# Designing a minibinder against a salmonid Sushi domain protein

The target is a Sushi domain-containing protein from Salmoninae, and the sequence used may be only part of it. The binding site combines strands that carry both arginines and hydrophobic side chains with a largely hydrophobic helical region near the C-terminus.

Target sequence: MTCGMPKPPVNGSIAGQDFTLGARAMYQCNPGFRLASSLAVSVACQLSGRWSPNEAPPRCIPVTCPDIGHAAVDHGRWRLIYGSQSQYDAMMMLICDPGYYYKGQRVIRCQANSTWDYPEPRPACESESESTSSTMHFVKLLQLPWESLSMIIHLINV

The binder is an 87-residue miniprotein with four helices.

Starting design: QRKRRISPKEVAKFIDRFEEFLEDFQEFKREYRRNGEFTEAEIAKAFLKYYNAENPEFMKMLREFKEEDNPELLKEIIEVYLEEARQ

Modelled complex:
């Protein structure tokens, strides 16, 4: 007696290969996703040939991180450079207000545990009078045109 | 086969090195133009030849960064620089 493989969730999978009477099939979500409900983690194959309590798969929904507001860093803001806003694996890059320069690791990522991976000490924007020379490089004064940047990046592998 | 995920620490290290690269390119452009009229492509090719000889470990890092599915990431990093410049 077999119930056949249950429908896998979108962005997920079925753990195990035993779909016979009395077997339990466990749902898994792909990295960066979680089950929408903690109550719908598995189903059991019954005499009817049907999976119980549900035949429809649970939903795998994206892991999200707290929204980074304007006050997250004084004299600066976080700009998305990879992925989707506030979702798993998104990366944010610190951009500082005029007259301020970043200190510390300039990039953070939304982790699977729903937190941003802030380094210690937290990245900050410091005024010119407070900055140390070892971490204060910026290209603002160089004002490279996009065409020059695009050209040199295109040619790197040549 | 799986491509390696680049970490925020690796991106930050790249950013520091890339800023130095851009400063060196700007200086190289100024010097090269003193010697004649050259197109942007001619200057860029000359710079990359020079920089590969002088900074081979960084050039390897830059090529790996570009090739490992990070061209969009590199573009976004450049957009941050342009955004800062417009402030």
């Amino acid at each position: 007696m077999t119930c056949g493989m249950p429908k896998p969730p979108v962005n997920g999978s079925i753990a195990g290969q035993d779909f016979t009477l009395g077997a339990r099939a466990m749902y898994q979500c792909n990295p960066g996703f979680r089950l929408a409900s903690s109550l719908a983690v598995s189903v059991a194959c019954q005499l009817s040939g049907r999976w119980s309590p549900n035949e429809a798969p649970p939903r795998c929904i994206p892991v999200t991180c707290p929204d980074i507001g304007h006050a997250a860093v004084d004299h600066g803001r976080w700009r998305l450079i990879y992925g989707s806003q506030s979702q798993y694996d998104a990366m944010m890059m610190l951009i500082c207000d005029p007259g301020y320069y970043y200190k510390g690791q300039r990039v953070i990522r939304c982790q699977a545990n729903s937190t941003w991976d802030y380094p210690e000490p937290r990245p900050a924007c410091e005024s010119e009078s407070e900055s140390t020379s070892s971490t204060m490089h910026f290209v603002k004064l160089l004002q490279l045109p996009w065409e020059s940047l695009s050209m040199i990046i295109h040619l790197i592998n040549v | 086969q799986r491509k390696r995920r680049i970490s925020p620490k690796e991106v930050a290290k790249f950013i520091d090195r890339f800023e130095e690269f851009l400063e060196d390119f700007q200086e190289f452009k100024r010097e090269y133009r003193r010697n004649g009229e050259f197109t942007e492509a001619e200057i860029a090719k000359a710079f990359l030849k020079y920089y590969n000889a002088e900074n081979p470990e960084f050039m390897k890092m830059l090529r790996e960064f570009k090739e490992e599915d990070n061209p969009e990431l590199l573009k976004e990093i450049i957009e941050v620089y342009l955004e800062e410049a417009r402030q």

All structures and effects on binding described here are computed by a model, not measured. Each design makes one substitution in the template, the best binder so far, which is initially the starting design.

## Where helices 1 and 4 meet the target

Q: What does Leu73Gln do in binder helix 4?

A: The design scores below the template and is set aside. Leu73 rests against target Ile81, whereas glutamine meets target Tyr82 in a shifted pose. Binder helix 2 also loses contacts with target Ile152 and Leu155. A polar amide is probably a poorer partner for isoleucine, and the change appears to affect how the whole binder sits.

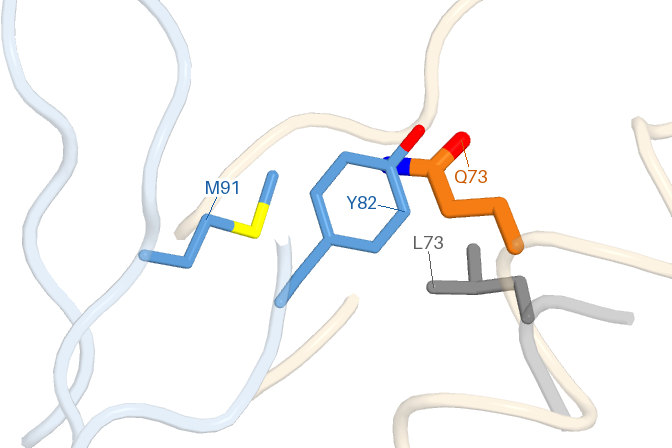
Leu73Gln near target Tyr82 and Met91, with the old binder overlaid on the new pose, the old side chain gray, the new one orange and target residues blue. The close-ups each come from a single predicted structure, whose polar contacts are dashed; the text follows the consensus of the predictions, so the two can differ.

Q: How does Phe21Ile fare in helix 1?

A: It is predicted to bind worse, so Phe21 stays. The ring lies against target Ile152, while isoleucine finds no lasting partner, and neighbouring binder Leu22 loses target Leu149. Both side chains are hydrophobic, which suggests that reach and shape matter here.

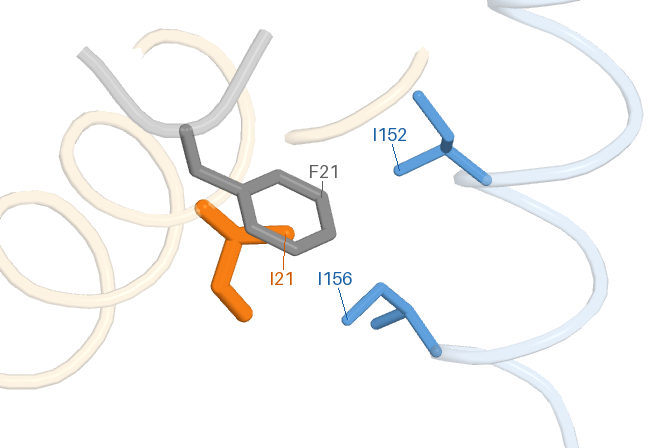
Phe21Ile with target Ile152 and Ile156.

Q: What follows from reversing a charge in helix 4 with Glu79Arg?

A: The design scores about level with the template and is not kept. Binder Glu79 only grazes target Arg79, and the new arginine puts two positive charges close together. Binder Glu76 loses its salt bridge to that target arginine, but binder Asp16 gains one to target Arg106, which may compensate.

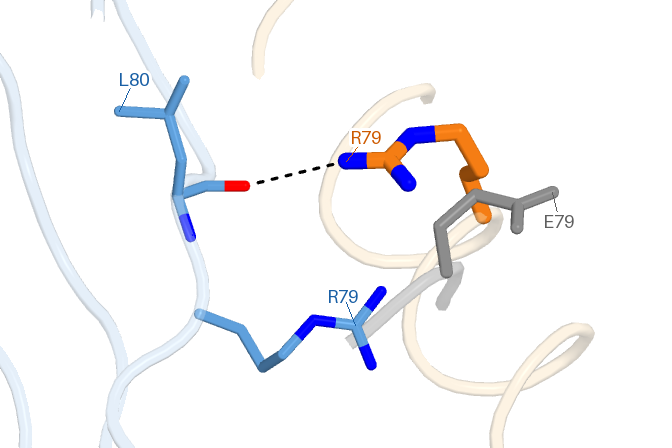
Binder Glu79Arg with target Arg79 and Leu80, the old binder overlaid on the new pose.

Q: What is the effect of Phe18Ile in helix 1?

A: The predicted effect is negative, and Phe18 is retained. Phenylalanine reaches target Ile153, but isoleucine makes no consistent target contact. Binder helix 2 also loses contacts with target Ile152, Leu155 and Ile156, so the ring may help seat this whole hydrophobic stretch.

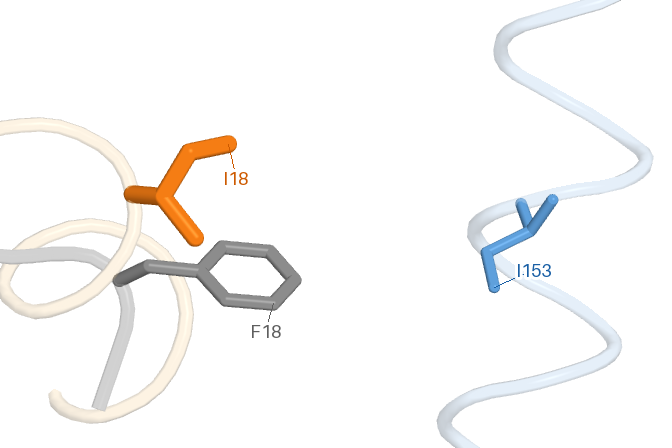
Phe18Ile with target Ile153.

Q: How does the interface respond to Val80Lys in helix 4?

A: The modelled interface deteriorates sharply, so Val80 stays. Valine nestles against target Met93 and Ile95. Lysine instead lies along target Ile81 and hydrogen bonds to the backbone of target Gly83. A long, charged side chain seems ill suited to the hydrophobic patch, and the new bond apparently cannot make up for leaving it.

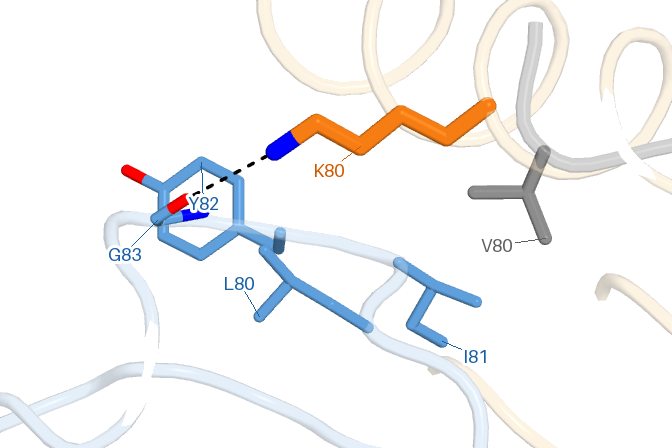
Val80Lys with target Leu80, Ile81, Tyr82 and Gly83, the old binder overlaid on the new pose.

## Hydrophobic patches and their charged borders

Q: Does the isomer swap Leu82Ile matter in helix 4?

A: The predicted effect is neutral, and the template is unchanged. Both side chains touch target Trp146, and binder Ile78 picks up target Leu149. The broad tryptophan ring seems to accept either branching pattern.

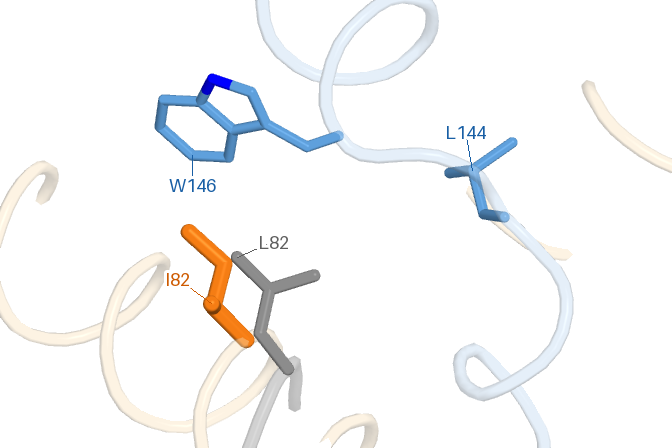
Leu82Ile with target Leu144 and Trp146.

Q: What happens with Ile15Met in helix 1?

A: This design scores below the template and is dropped. Methionine keeps the contact that isoleucine makes with target Met93 and also reaches target Arg106, while binder Glu19 loses its salt bridge to that arginine. The longer, more flexible side chain may disturb the nearby polar arrangement.

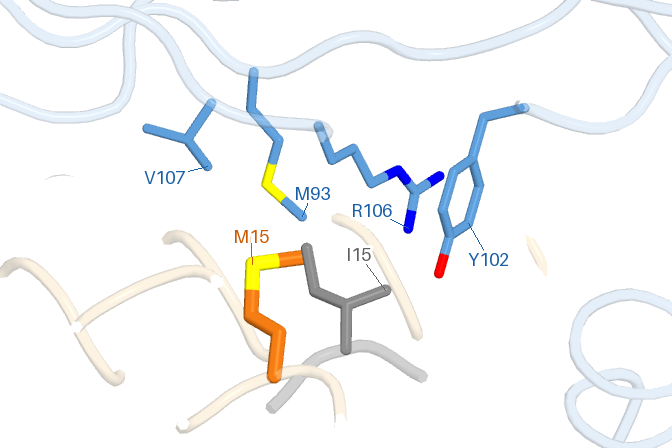
Ile15Met with target Met93, Tyr102, Arg106 and Val107.

Q: How does the charge reversal Glu23Lys fare in helix 1?

A: Predicted binding is about the same, and Glu23 stays. Glutamate only brushes target His137 and Leu142, and lysine is just as loosely associated with target Phe138 and Leu142. The position is probably too peripheral for its charge to count for much.

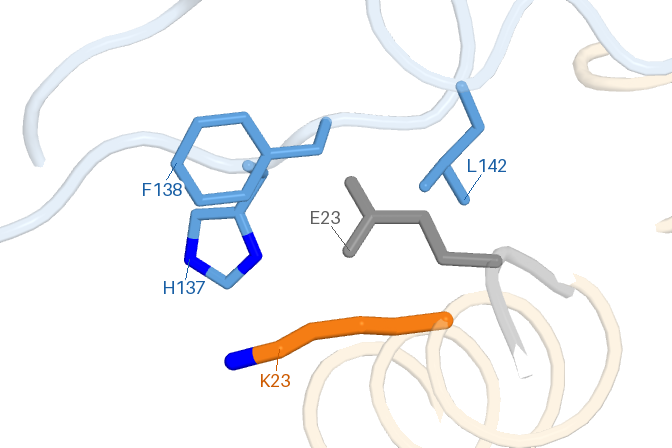
Glu23Lys with target His137, Phe138 and Leu142.

Q: What does Glu76Ile do in helix 4?

A: It scores roughly even with the template and is not adopted. Isoleucine preserves the contact with target Ile81 but gives up glutamate's salt bridge to target Arg79. Elsewhere, binder Ile77 and Val80 lose target Met93, while binder Ala12 and Ile15 gain target Val107 and Arg106, respectively. These changes may offset one another.

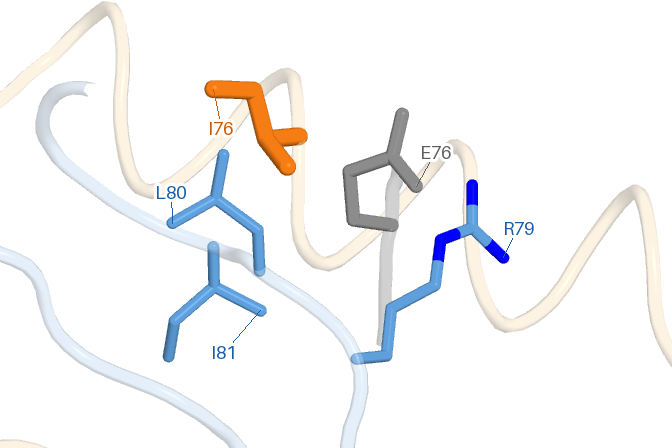
Glu76Ile with target Arg79, Leu80 and Ile81.

## The middle of helix 1

Q: What comes of Phe25Asn?

A: The design is predicted to bind far worse, so Phe25 remains. Its ring covers target Ser148 and Ile152, and with asparagine the binder cannot be placed reliably on the target. There are no new contacts to interpret, but a small polar side chain plausibly removes an important hydrophobic anchor.

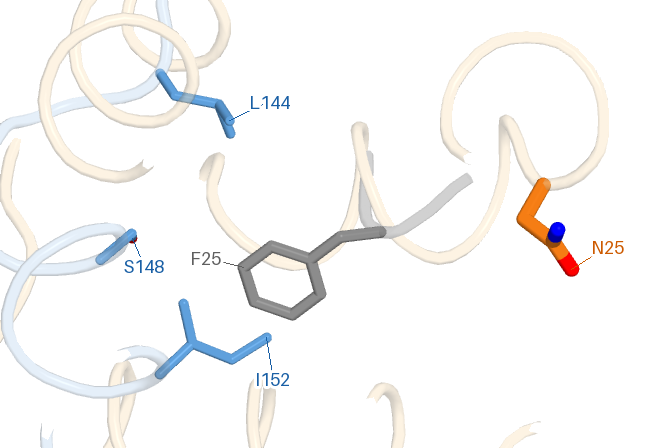
Phe25Asn overlaid on the template's pose, with target Leu144, Ser148 and Ile152.

Q: How does Phe18Val compare with the template?

A: The modelled interface deteriorates, and the substitution is discarded. Like isoleucine before it, valine fails to hold the ring's contact with target Ile153. Binder Lys45 loses target Leu155, and binder Leu48 loses target Ile152. Together, the two variants suggest that smaller branched side chains cannot span this gap.

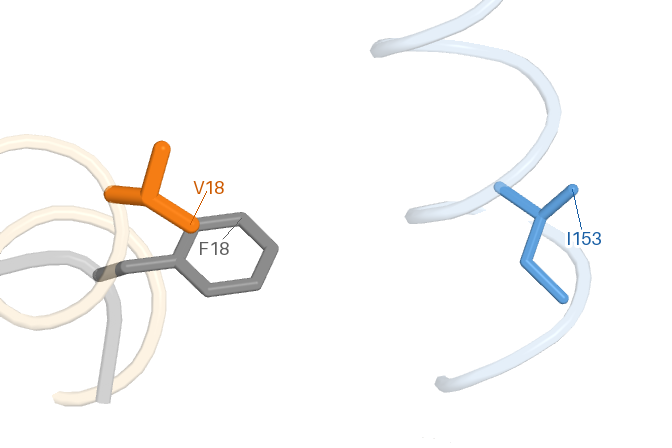
Phe18Val with target Ile153.

Q: What is the effect of Glu19Pro?

A: The predicted effect is strongly negative, and the template stands. Glu19 forms a salt bridge with target Arg106 and touches target Val139, whereas the proline design has no dependable pose. Proline removes the charge and lacks the backbone amide hydrogen that a helix needs, so it may also distort helix 1.

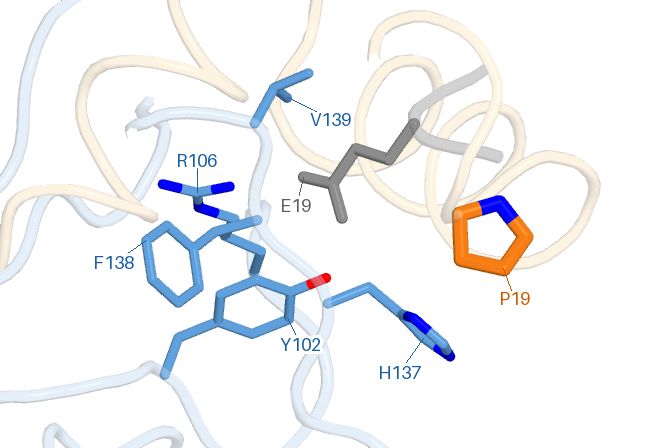
Glu19Pro overlaid on the template's pose, with target Tyr102, Arg106 and Val139.

Q: What is the effect of Glu19Asp?

A: The design scores above the template and replaces it. Aspartate keeps the contact with target Val139 and exchanges the salt bridge to target Arg106 for a hydrogen bond and close contact with target Tyr102. Binder Gln26 gains a hydrogen bond to the backbone of target Gln143, and binder Glu40 settles against target Ser148. An acid shorter by one methylene may let helix 1 fit more snugly.

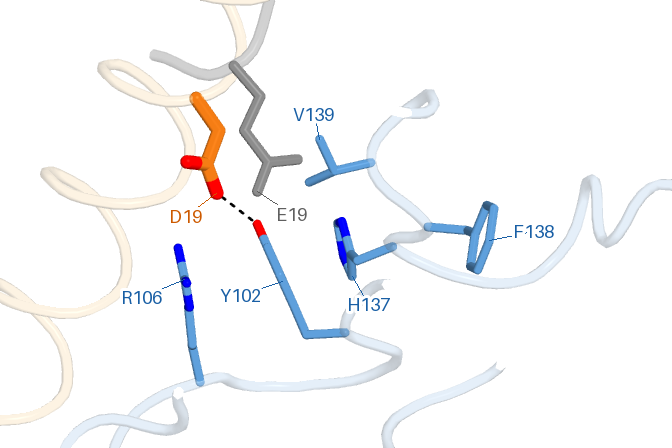
Glu19Asp with target Tyr102, Arg106 and Val139.

## The C-terminal turns of helices 1 and 4

Q: With Asp19 in place, what does Ala85Leu do in helix 4?

A: It scores far below the template, so Ala85 stays. Alanine touches target Trp146, and leucine touches both this residue and target Leu149. However, binder Gln26 loses its hold on target Gln143, and binder Leu82 loses target Ser150. The added bulk may wedge the surfaces apart, costing more than the extra hydrophobic contact provides.

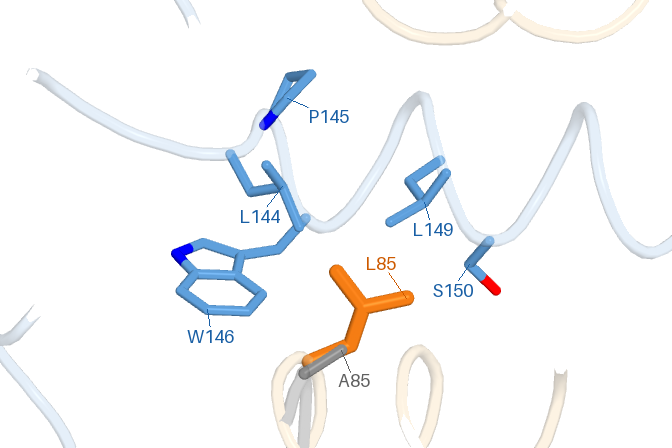
Ala85Leu with target Trp146, Leu149 and Ser150.

Q: How does Lys29Tyr fare in helix 1?

A: Predicted binding hardly changes, and Lys29 is retained. Both side chains hydrogen bond to target Ser148, and the tyrosine ring also lies against target Leu144, Pro145 and Ser148. Binder Arg30 gains a hydrogen bond to target Gln143, while binder Leu82 loses target Ser150. The contacts do not explain why these additions bring no benefit.

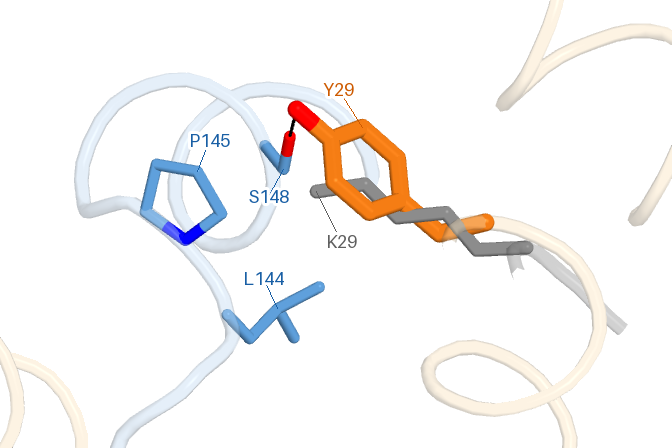
Lys29Tyr with target Leu144, Pro145 and Ser148.

Q: What happens with Glu84Asn in helix 4?

A: The modelled interface improves, and this design becomes the template. Glutamate touches target Ile95 and forms a salt bridge with target Arg106. Asparagine instead hydrogen bonds to target Arg77 and meets target Leu142. Binder Lys9, Ala12 and Ile15 gain contacts along target Gln105 to Val107, although the hydrogen bonds from binder Asp19 to target Tyr102 and from binder Gln26 to target Gln143 disappear. Binder Asp16 and Asp19 both pair with target Arg106 in this design, so the shorter, neutral amide may leave that arginine freer to engage helix 1.

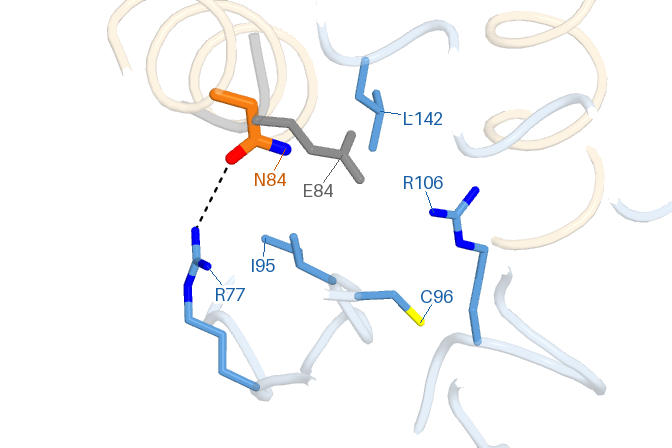
Glu84Asn with target Arg77, Ile95, Arg106 and Leu142.

## The whole interface

The best design overall is Glu19Asp/Glu84Asn. It is predicted to bind better than the starting design, and its interface is modelled with confidence.

Final design: QRKRRISPKEVAKFIDRFDEFLEDFQEFKREYRRNGEFTEAEIAKAFLKYYNAENPEFMKMLREFKEEDNPELLKEIIEVYLENARQ

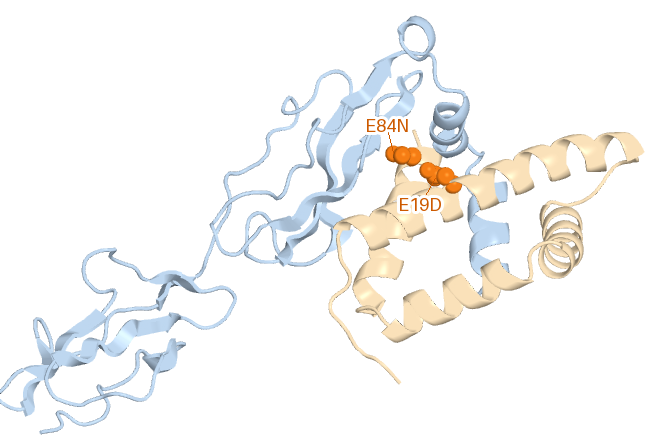
The final complex, with the target pale blue, the binder pale orange and the Glu19Asp/Glu84Asn side chains as orange spheres.

Against the target's helical stretch from Ser148 to Ile156, the predictions favor large aromatic side chains at binder positions 18, 21 and 25. Against the target's strands, they favor hydrophobic side chains: isoleucine at binder position 15, leucine at 73 and valine at 80. Beside target Trp146, binder position 85 does better with alanine than leucine, while 82 accepts leucine or isoleucine. Near target Arg106 and Arg77, short polar side chains are preferred, with aspartate at binder position 19 and asparagine at 84, the latter tested only alongside Asp19.

Binder positions 23, 29, 76 and 79 tolerate the substitutions tried without a predicted gain. The predictions argue against shrinking the aromatic anchors, putting polar or charged groups on the hydrophobic strand patches, lengthening binder residue 15, adding bulk at 85, or placing proline in the middle of helix 1.